Designing a nanobody against an acetolactate synthase 3 regulatory subunit domain protein

The target is the acetolactate synthase 3 regulatory subunit domain protein from Sphingomonadales.

Target sequence: MNDKIRIDFAMAEGAVLRVLGLIERRGYRLCAIGMTEHEDGETASMELEIAARDAGRDLAVLDRQIRRLVGIRAVARFPMPMASAA

Starting nanobody, numbered sequentially along the chain: DVQLVESGGGLVQAGGSLRLSCAASGFTLSSFWMYWGRQAPGKGREWVSGISGILGSTAYASSVKGRFTISRDNAKNTLYLQMNNLKPEDTALYYCVKPLGYSYSPADDLDDFLYWGQGTQVTVSS

Backbone model:
């Protein structure tokens, strides 16, 4: 089952490649990617479908690692948590 | 101004079909993850289906998977929910839902990051 994530980030030289490189180094296969630059020309969104190469990888770890990259403004999983407030 | 206007609800017998529409204005649908949610009488709100903005990836609650299909028409800026093989337990007020942002944390109330339309009533009689 593929994980689907969205990353909002500031446009900077090499930003997309740093994200993709991290994902691959952490043992995920990239299954699909889409990106669009926002109208401000300074920020962008990227949607990714990724699959862990091995069982036992924790997406929460990858999430934290992506958030530590320069320029990352948000990391979100699709779908958003679908819950009544418990 | 962001507006979400749902339509297409009604009364239908079990096993029937309906197609819901959500006309969006004030933003581009494909720039956001979009969702259908519902609220049954005496219950909390639940999410039914979602479609991602850029890739168009879809997700469904287990209770509707295989019966409901989310889609969109970007030229009309309109979100759809095709509902087939309707059951009495599908009776609810159905909402189109737009995220306001994605910079939330586990401590945040996610309802603060969602804009819900006014809803369209679906009633399934047995």

All structures and binding outcomes described here are computed predictions, and none comes from an experiment.

The first design makes the replacement Tyr102Gly in the binder's CDR3, and predicted binding is reduced. The tyrosine lies against target Arg6 and Ala76 and hydrogen bonds to the arginine, whereas glycine only grazes target Asp8, Val75 and Ala76. Packing shifts elsewhere too, with binder Trp33 and Tyr35 losing target Met80 and Pro79, respectively. Removing the ring probably leaves a useful patch uncovered.

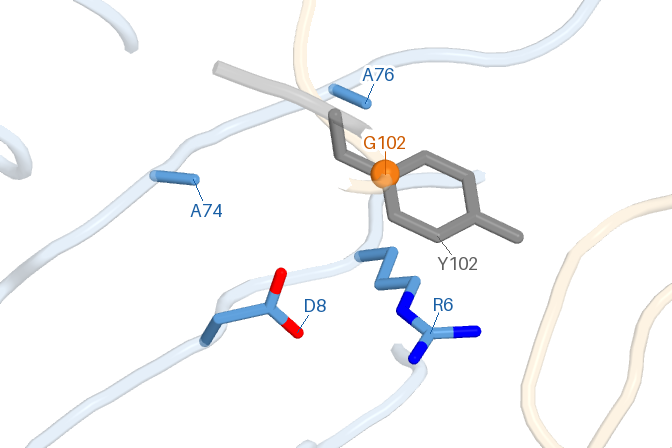
Tyr102Gly, with the old side chain in gray, the new residue in orange and target Arg6, Asp8, Ala74 and Ala76 in blue. These views use one predicted model apiece and draw its polar contacts as dashes; the text goes by what most predictions agree on, which may be fewer bonds.

Tyr102Phe, again made in the starting nanobody, scores below it in the prediction. Phenylalanine keeps the packing against target Arg6 and Ala76 and even reaches Met80, but it has no hydroxyl to bond with Arg6. This suggests that an aromatic ring alone does not supply everything tyrosine offers here.

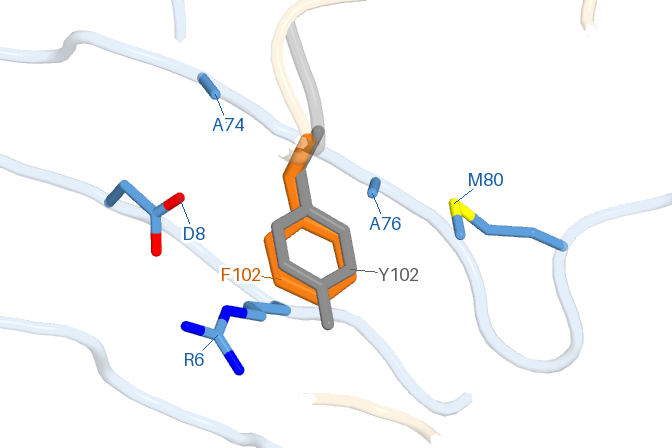
Tyr102Phe beside target Arg6, Ala76 and Met80.

With Tyr102Pro, the nanobody is predicted to bind worse. Proline meets target His38 instead of Arg6 and Ala76, and neighboring binder Ser103 loses its hydrogen bond to the backbone of target Arg73. Proline restricts the main chain, so it may change how this stretch of CDR3 lies on the target.

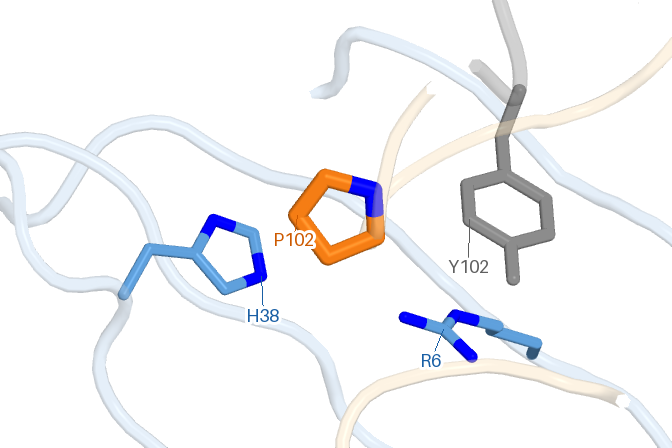
Tyr102Pro with target Arg6 and His38, the old binder overlaid on the new pose.

Tyr102Leu comes out behind in the prediction. Leucine rests against target Arg6 and Asp8, but the hydrogen bond to Arg6 and the packing with Ala76 disappear, as does the bond from binder Ser103 to target Arg73. Taken together, these replacements suggest that the site prefers a flat ring with a polar tip, and Tyr102 stays.

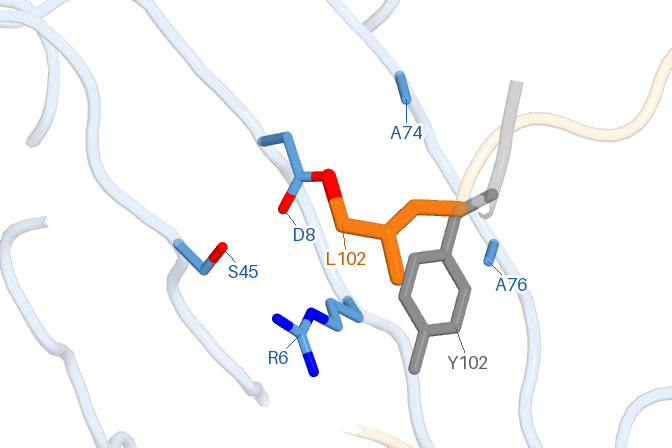
Tyr102Leu among target Arg6, Asp8, Ser45, Ala74 and Ala76.

In CDR2, Ala59Ile leaves predicted binding essentially unchanged. Isoleucine retains alanine's contacts with target Phe78 and Pro79 and extends to Lys4, while binder Tyr102 loses its hydrogen bond to target Arg6. There seems to be room for a larger side chain but no net reward, so the starting nanobody remains the best design so far.

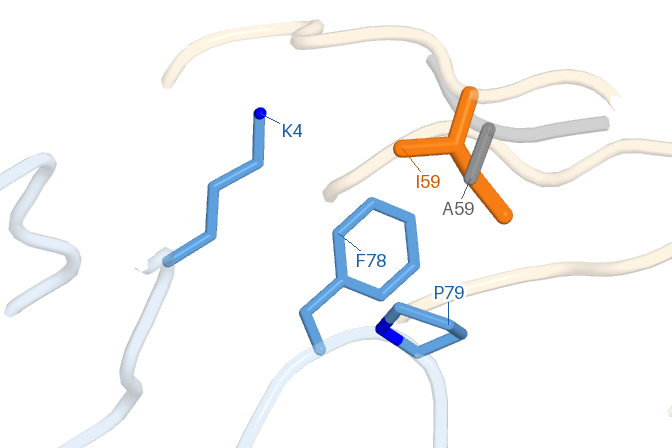
Ala59Ile next to target Lys4, Phe78 and Pro79.

The CDR2 replacement Leu55Phe is predicted to be harmful. Leucine covers target Ala32, Ile33, Gly34 and Glu47, and its backbone hydrogen bonds to that glutamate. Phenylalanine gives up Gly34 and the backbone bond. Binder Ser52 also loses its bond to Glu47, and binder Tyr35 slips off target Phe78 and Pro79, as though fitting the rigid ring disturbs the wider interface.

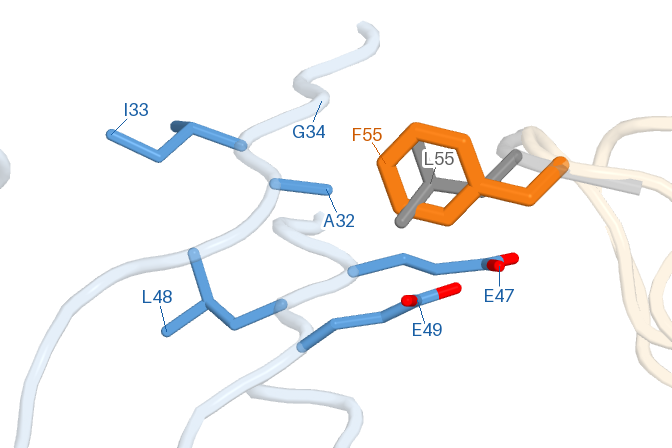
Leu55Phe with target Ala32, Ile33, Gly34 and Glu47.

Ile54Glu sharply reduces predicted binding. The isoleucine lies across the target's sheet, touching Gly34, Met35, Thr36, Ser45 and Glu47, with its backbone bonded to Glu47. The glutamate variant cannot be placed reliably on the target, so there are no new contacts to read. A likely cause is the loss of a hydrophobic anchor, compounded by a negative charge beside target Glu47.

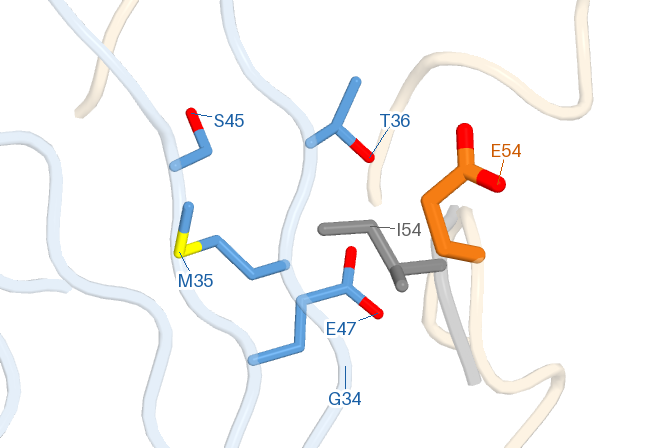
Ile54Glu and target Gly34, Met35, Thr36, Ser45 and Glu47.

The design carrying Gly50Asn is predicted to bind worse than the starting nanobody. This CDR2 glycine scarcely reaches target Phe78, and asparagine does pack against the ring. However, binder Ser52 loses its own contact with Phe78, and target Met80 loses both the packing of binder Trp33 and the backbone hydrogen bond with binder Tyr35. Glycine probably leaves space that lets these neighbors settle.

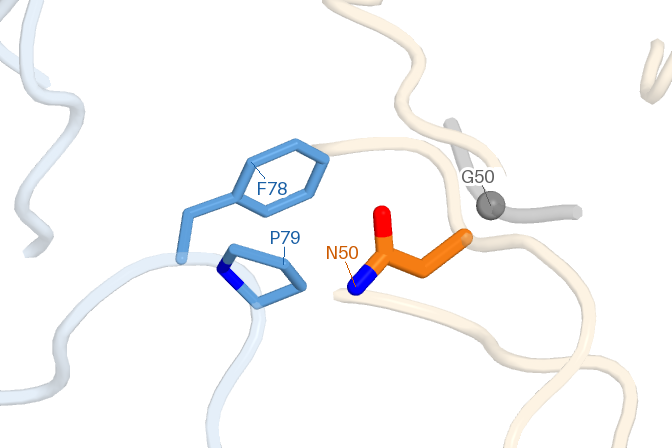
Gly50Asn near target Phe78 and Pro79.

Gly53Ser, in CDR2, improves predicted binding. Glycine holds target Glu47 through the backbone alone; serine keeps that hydrogen bond and adds one from its hydroxyl, a natural partner for a carboxylate. The backbone of binder Tyr104 also gains a bond to target Arg67. These gains apparently outweigh the lost bonds from binder Ser57 to target Glu49 and from binder Tyr102 to target Arg6, so the tyrosine's bond does not look indispensable. This becomes the best design so far, and Ser53 is carried forward.

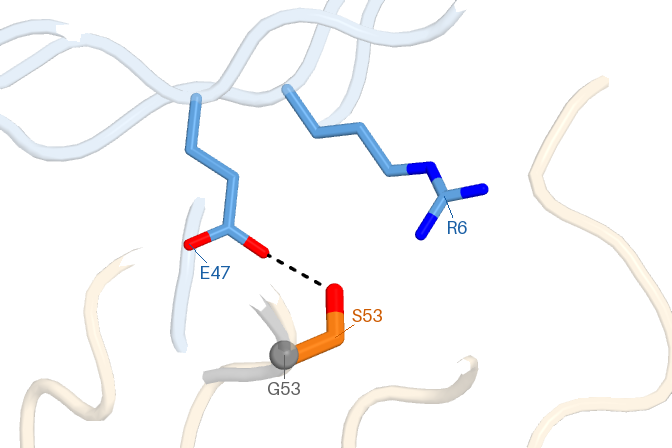
Gly53Ser beside target Arg6 and Glu47.

Added to the Ser53 design, Ala107Asp makes no appreciable difference to predicted binding and is not kept. Neither residue at this CDR3 position has a lasting contact with the target, which may be why the charge is tolerated. The bond between binder Tyr104 and target Arg67 drops out without evident cost.

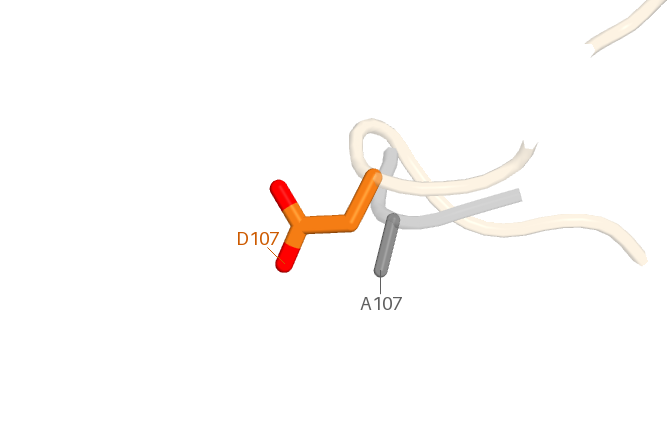
Ala107Asp, with no target residue near enough to show.

Leu110Pro, in CDR3, comes out about level in the prediction. Leucine touches target Pro81, while proline touches Met82 and Ala83, further along the target's tail. Binder Ser57 and Tyr102 recover their bonds to target Glu49 and Arg6, but binder Ala59 leaves target Pro79 and binder Tyr104 loses its bond to target Arg67. It looks like an even exchange, and leucine is retained.

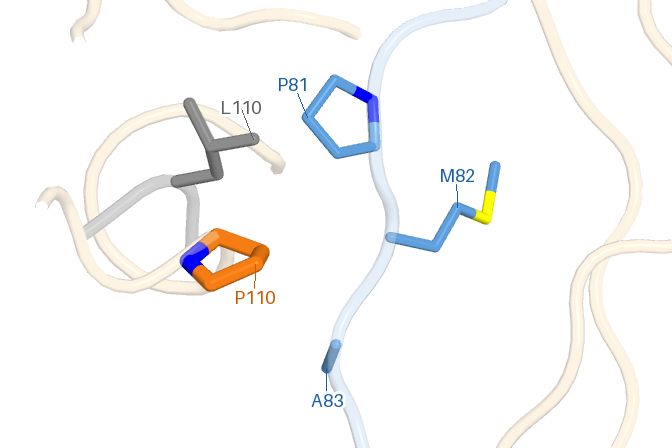
Leu110Pro along target Pro81, Met82 and Ala83.

Leu55Phe is now tried with Ser53 present, and in the prediction it scores far below the best design so far. Here leucine contacts only target Glu47. Phenylalanine preserves that packing and the backbone bond and adds target Ala32, Ile33 and Gly34, so the local contacts do not explain the drop. The cost may lie elsewhere, since binder Tyr35, Ile54 and Leu114 lose target Phe78, Ser45 and Met80, respectively. In both backgrounds, this replacement separates Tyr35 from Phe78.

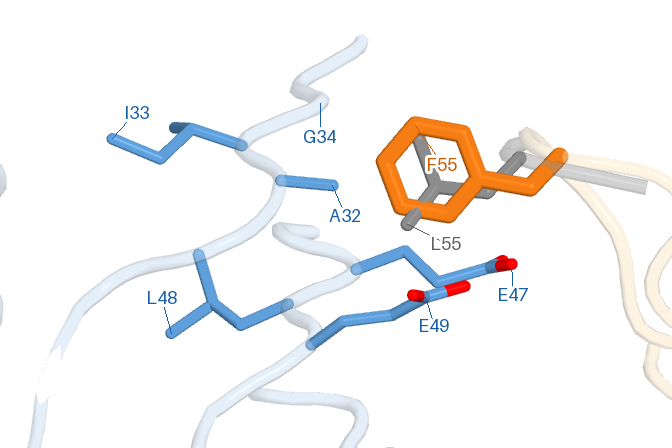
Leu55Phe near target Ala32, Ile33, Gly34, Glu47 and Glu49.

Ser52Tyr is predicted to be very harmful. The CDR2 serine hydrogen bonds to target Glu47 while sitting against Phe78. Tyrosine touches both and reaches target Lys4, but the hydrogen bond is gone, and binder Ser57 and Ala59 lose target Lys4 and Pro79, respectively. Its hydroxyl is probably too far from the backbone to do serine's job, and the ring may crowd its neighbors.

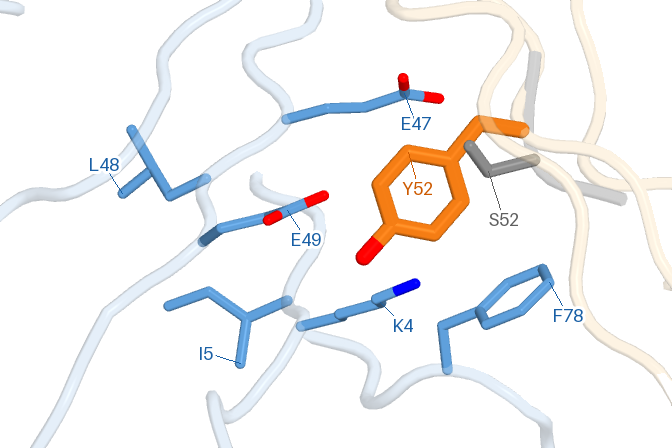
Ser52Tyr among target Lys4, Glu47, Glu49 and Phe78.

With Gly56Ala, predicted binding is about the same. Glycine and alanine both merely brush target Glu47, so this CDR2 position seems to have little to grip. Binder Tyr102 regains its bond to target Arg6 with no clear benefit, and the replacement is not carried forward.

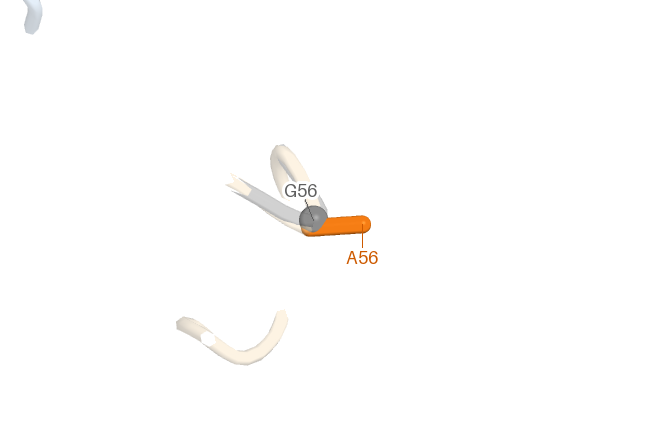
Gly56Ala, with no target residue within drawing distance.

Ser52Thr comes out ahead in the prediction. Like serine, threonine hydrogen bonds to target Glu47 and lies against Phe78. Around it, binder Trp33 gains target Ile5, binder Leu55 regains target Gly34 and binder Ser57 bonds again to target Glu49, though binder Ala59 loses target Pro79. Unlike tyrosine, threonine keeps its hydroxyl close to the backbone, and its extra methyl may steady the loop. The best design so far now carries both Thr52 and Ser53.

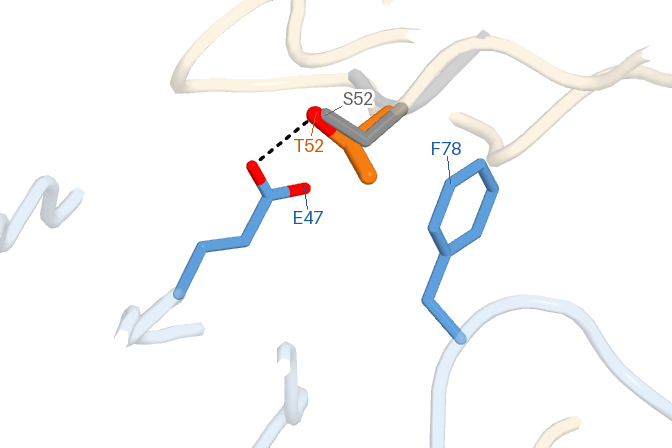
Ser52Thr with target Glu47 and Phe78.

In that background, Gly56Asn is predicted to be harmless but brings no gain. Asparagine makes the same glancing contact with target Glu47 as glycine, and the other contacts hold. As with alanine, the side chain seems to find no partner, and glycine stays.

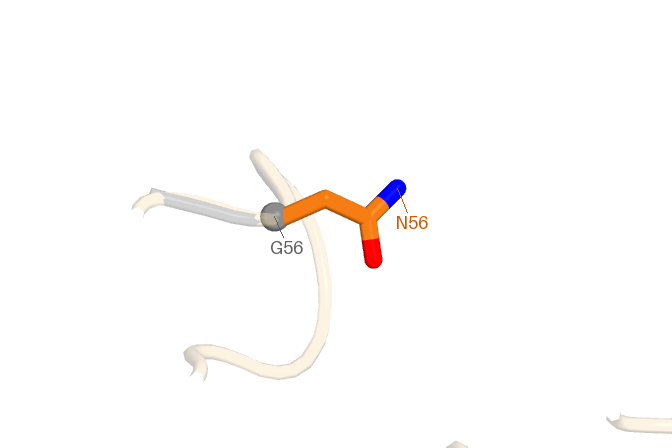
Gly56Asn, with no target residue close enough to appear.

Ala107Asp, repeated with Thr52 and Ser53 in place, leaves predicted binding roughly unchanged and is not adopted. The position again has no stable contact with the target before or after the replacement. Binder Val97 loses its packing against target Met82, apparently at little cost.

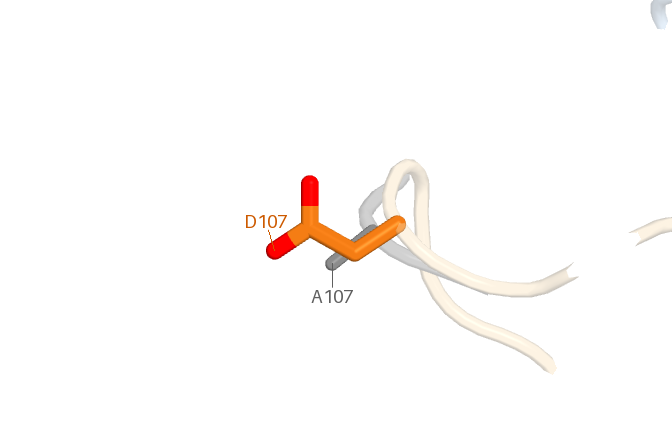
Ala107Asp, with the target too distant to be drawn.

The CDR3 replacement Gly101Arg scores about level with the best design so far in the prediction. Despite its length, arginine only skims target Met80, as glycine does. Binder Tyr104 trades target Ala76 for Pro81, binder Leu110 gains target Met82 and Ala83, and binder Ser103 loses its bond to the backbone of target Arg73. The loop's contacts seem to shift toward the target's tail without net advantage, so glycine is kept.

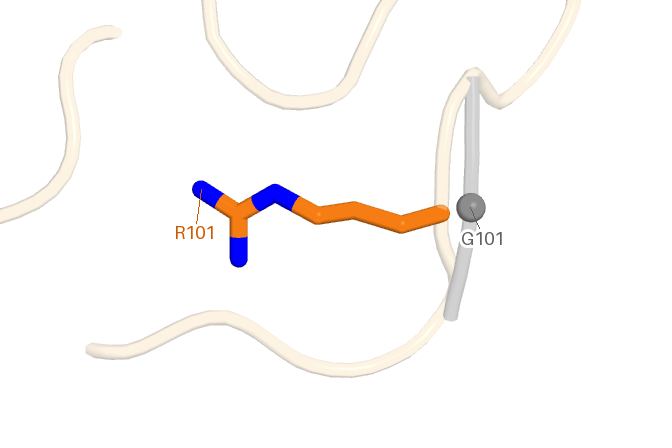
Gly101Arg, with no target residue near enough to include.

The best design overall is Ser52Thr + Gly53Ser. It is predicted to bind better than the starting nanobody, and its interface is modelled with confidence.

Final sequence: DVQLVESGGGLVQAGGSLRLSCAASGFTLSSFWMYWGRQAPGKGREWVSGITSILGSTAYASSVKGRFTISRDNAKNTLYLQMNNLKPEDTALYYCVKPLGYSYSPADDLDDFLYWGQGTQVTVSS

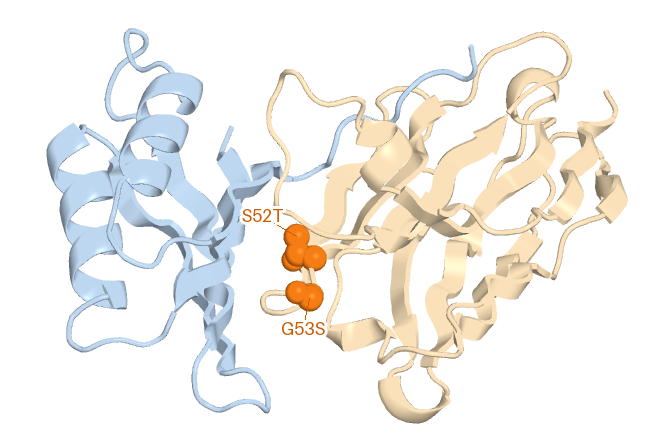
The final complex, with the target in pale blue, the binder in pale orange and the side chains of Ser52Thr + Gly53Ser as orange spheres.

The predictions favor a binder that surrounds target Glu47 with hydrogen bond donors. In the final model these come from the side chains of binder Trp33, Thr52 and Ser53 and from the backbone of binder positions 53 to 55, with Ser53 also bonding to target Arg6. Small hydroxyl side chains suit positions 52 and 53. Beside them, the favored residues are the aliphatic Ile54 and Leu55, which lie on the target's strands around Gly34.

Aromatic and hydrophobic packing supplies much of the remaining interface. Binder position 102 does best as tyrosine, against target Arg6, Ala76 and Met80. Binder Trp33, Tyr35 and Trp47 together cover target Phe78, Pro79, Met80 and Met82, although they are never replaced and their importance is inferred from contacts alone. Binder positions 56, 59, 101, 107 and 110 tolerate the replacements tried without benefiting from them.

The predictions disfavor a negative charge at binder position 54, bulky rings at 52 or 55, asparagine in the space left by Gly50, and trading away Tyr102. They favor small additions that preserve the bonds to target Glu47 and the packing around target Phe78 and Met80 over larger side chains that gain contacts at their neighbors' expense.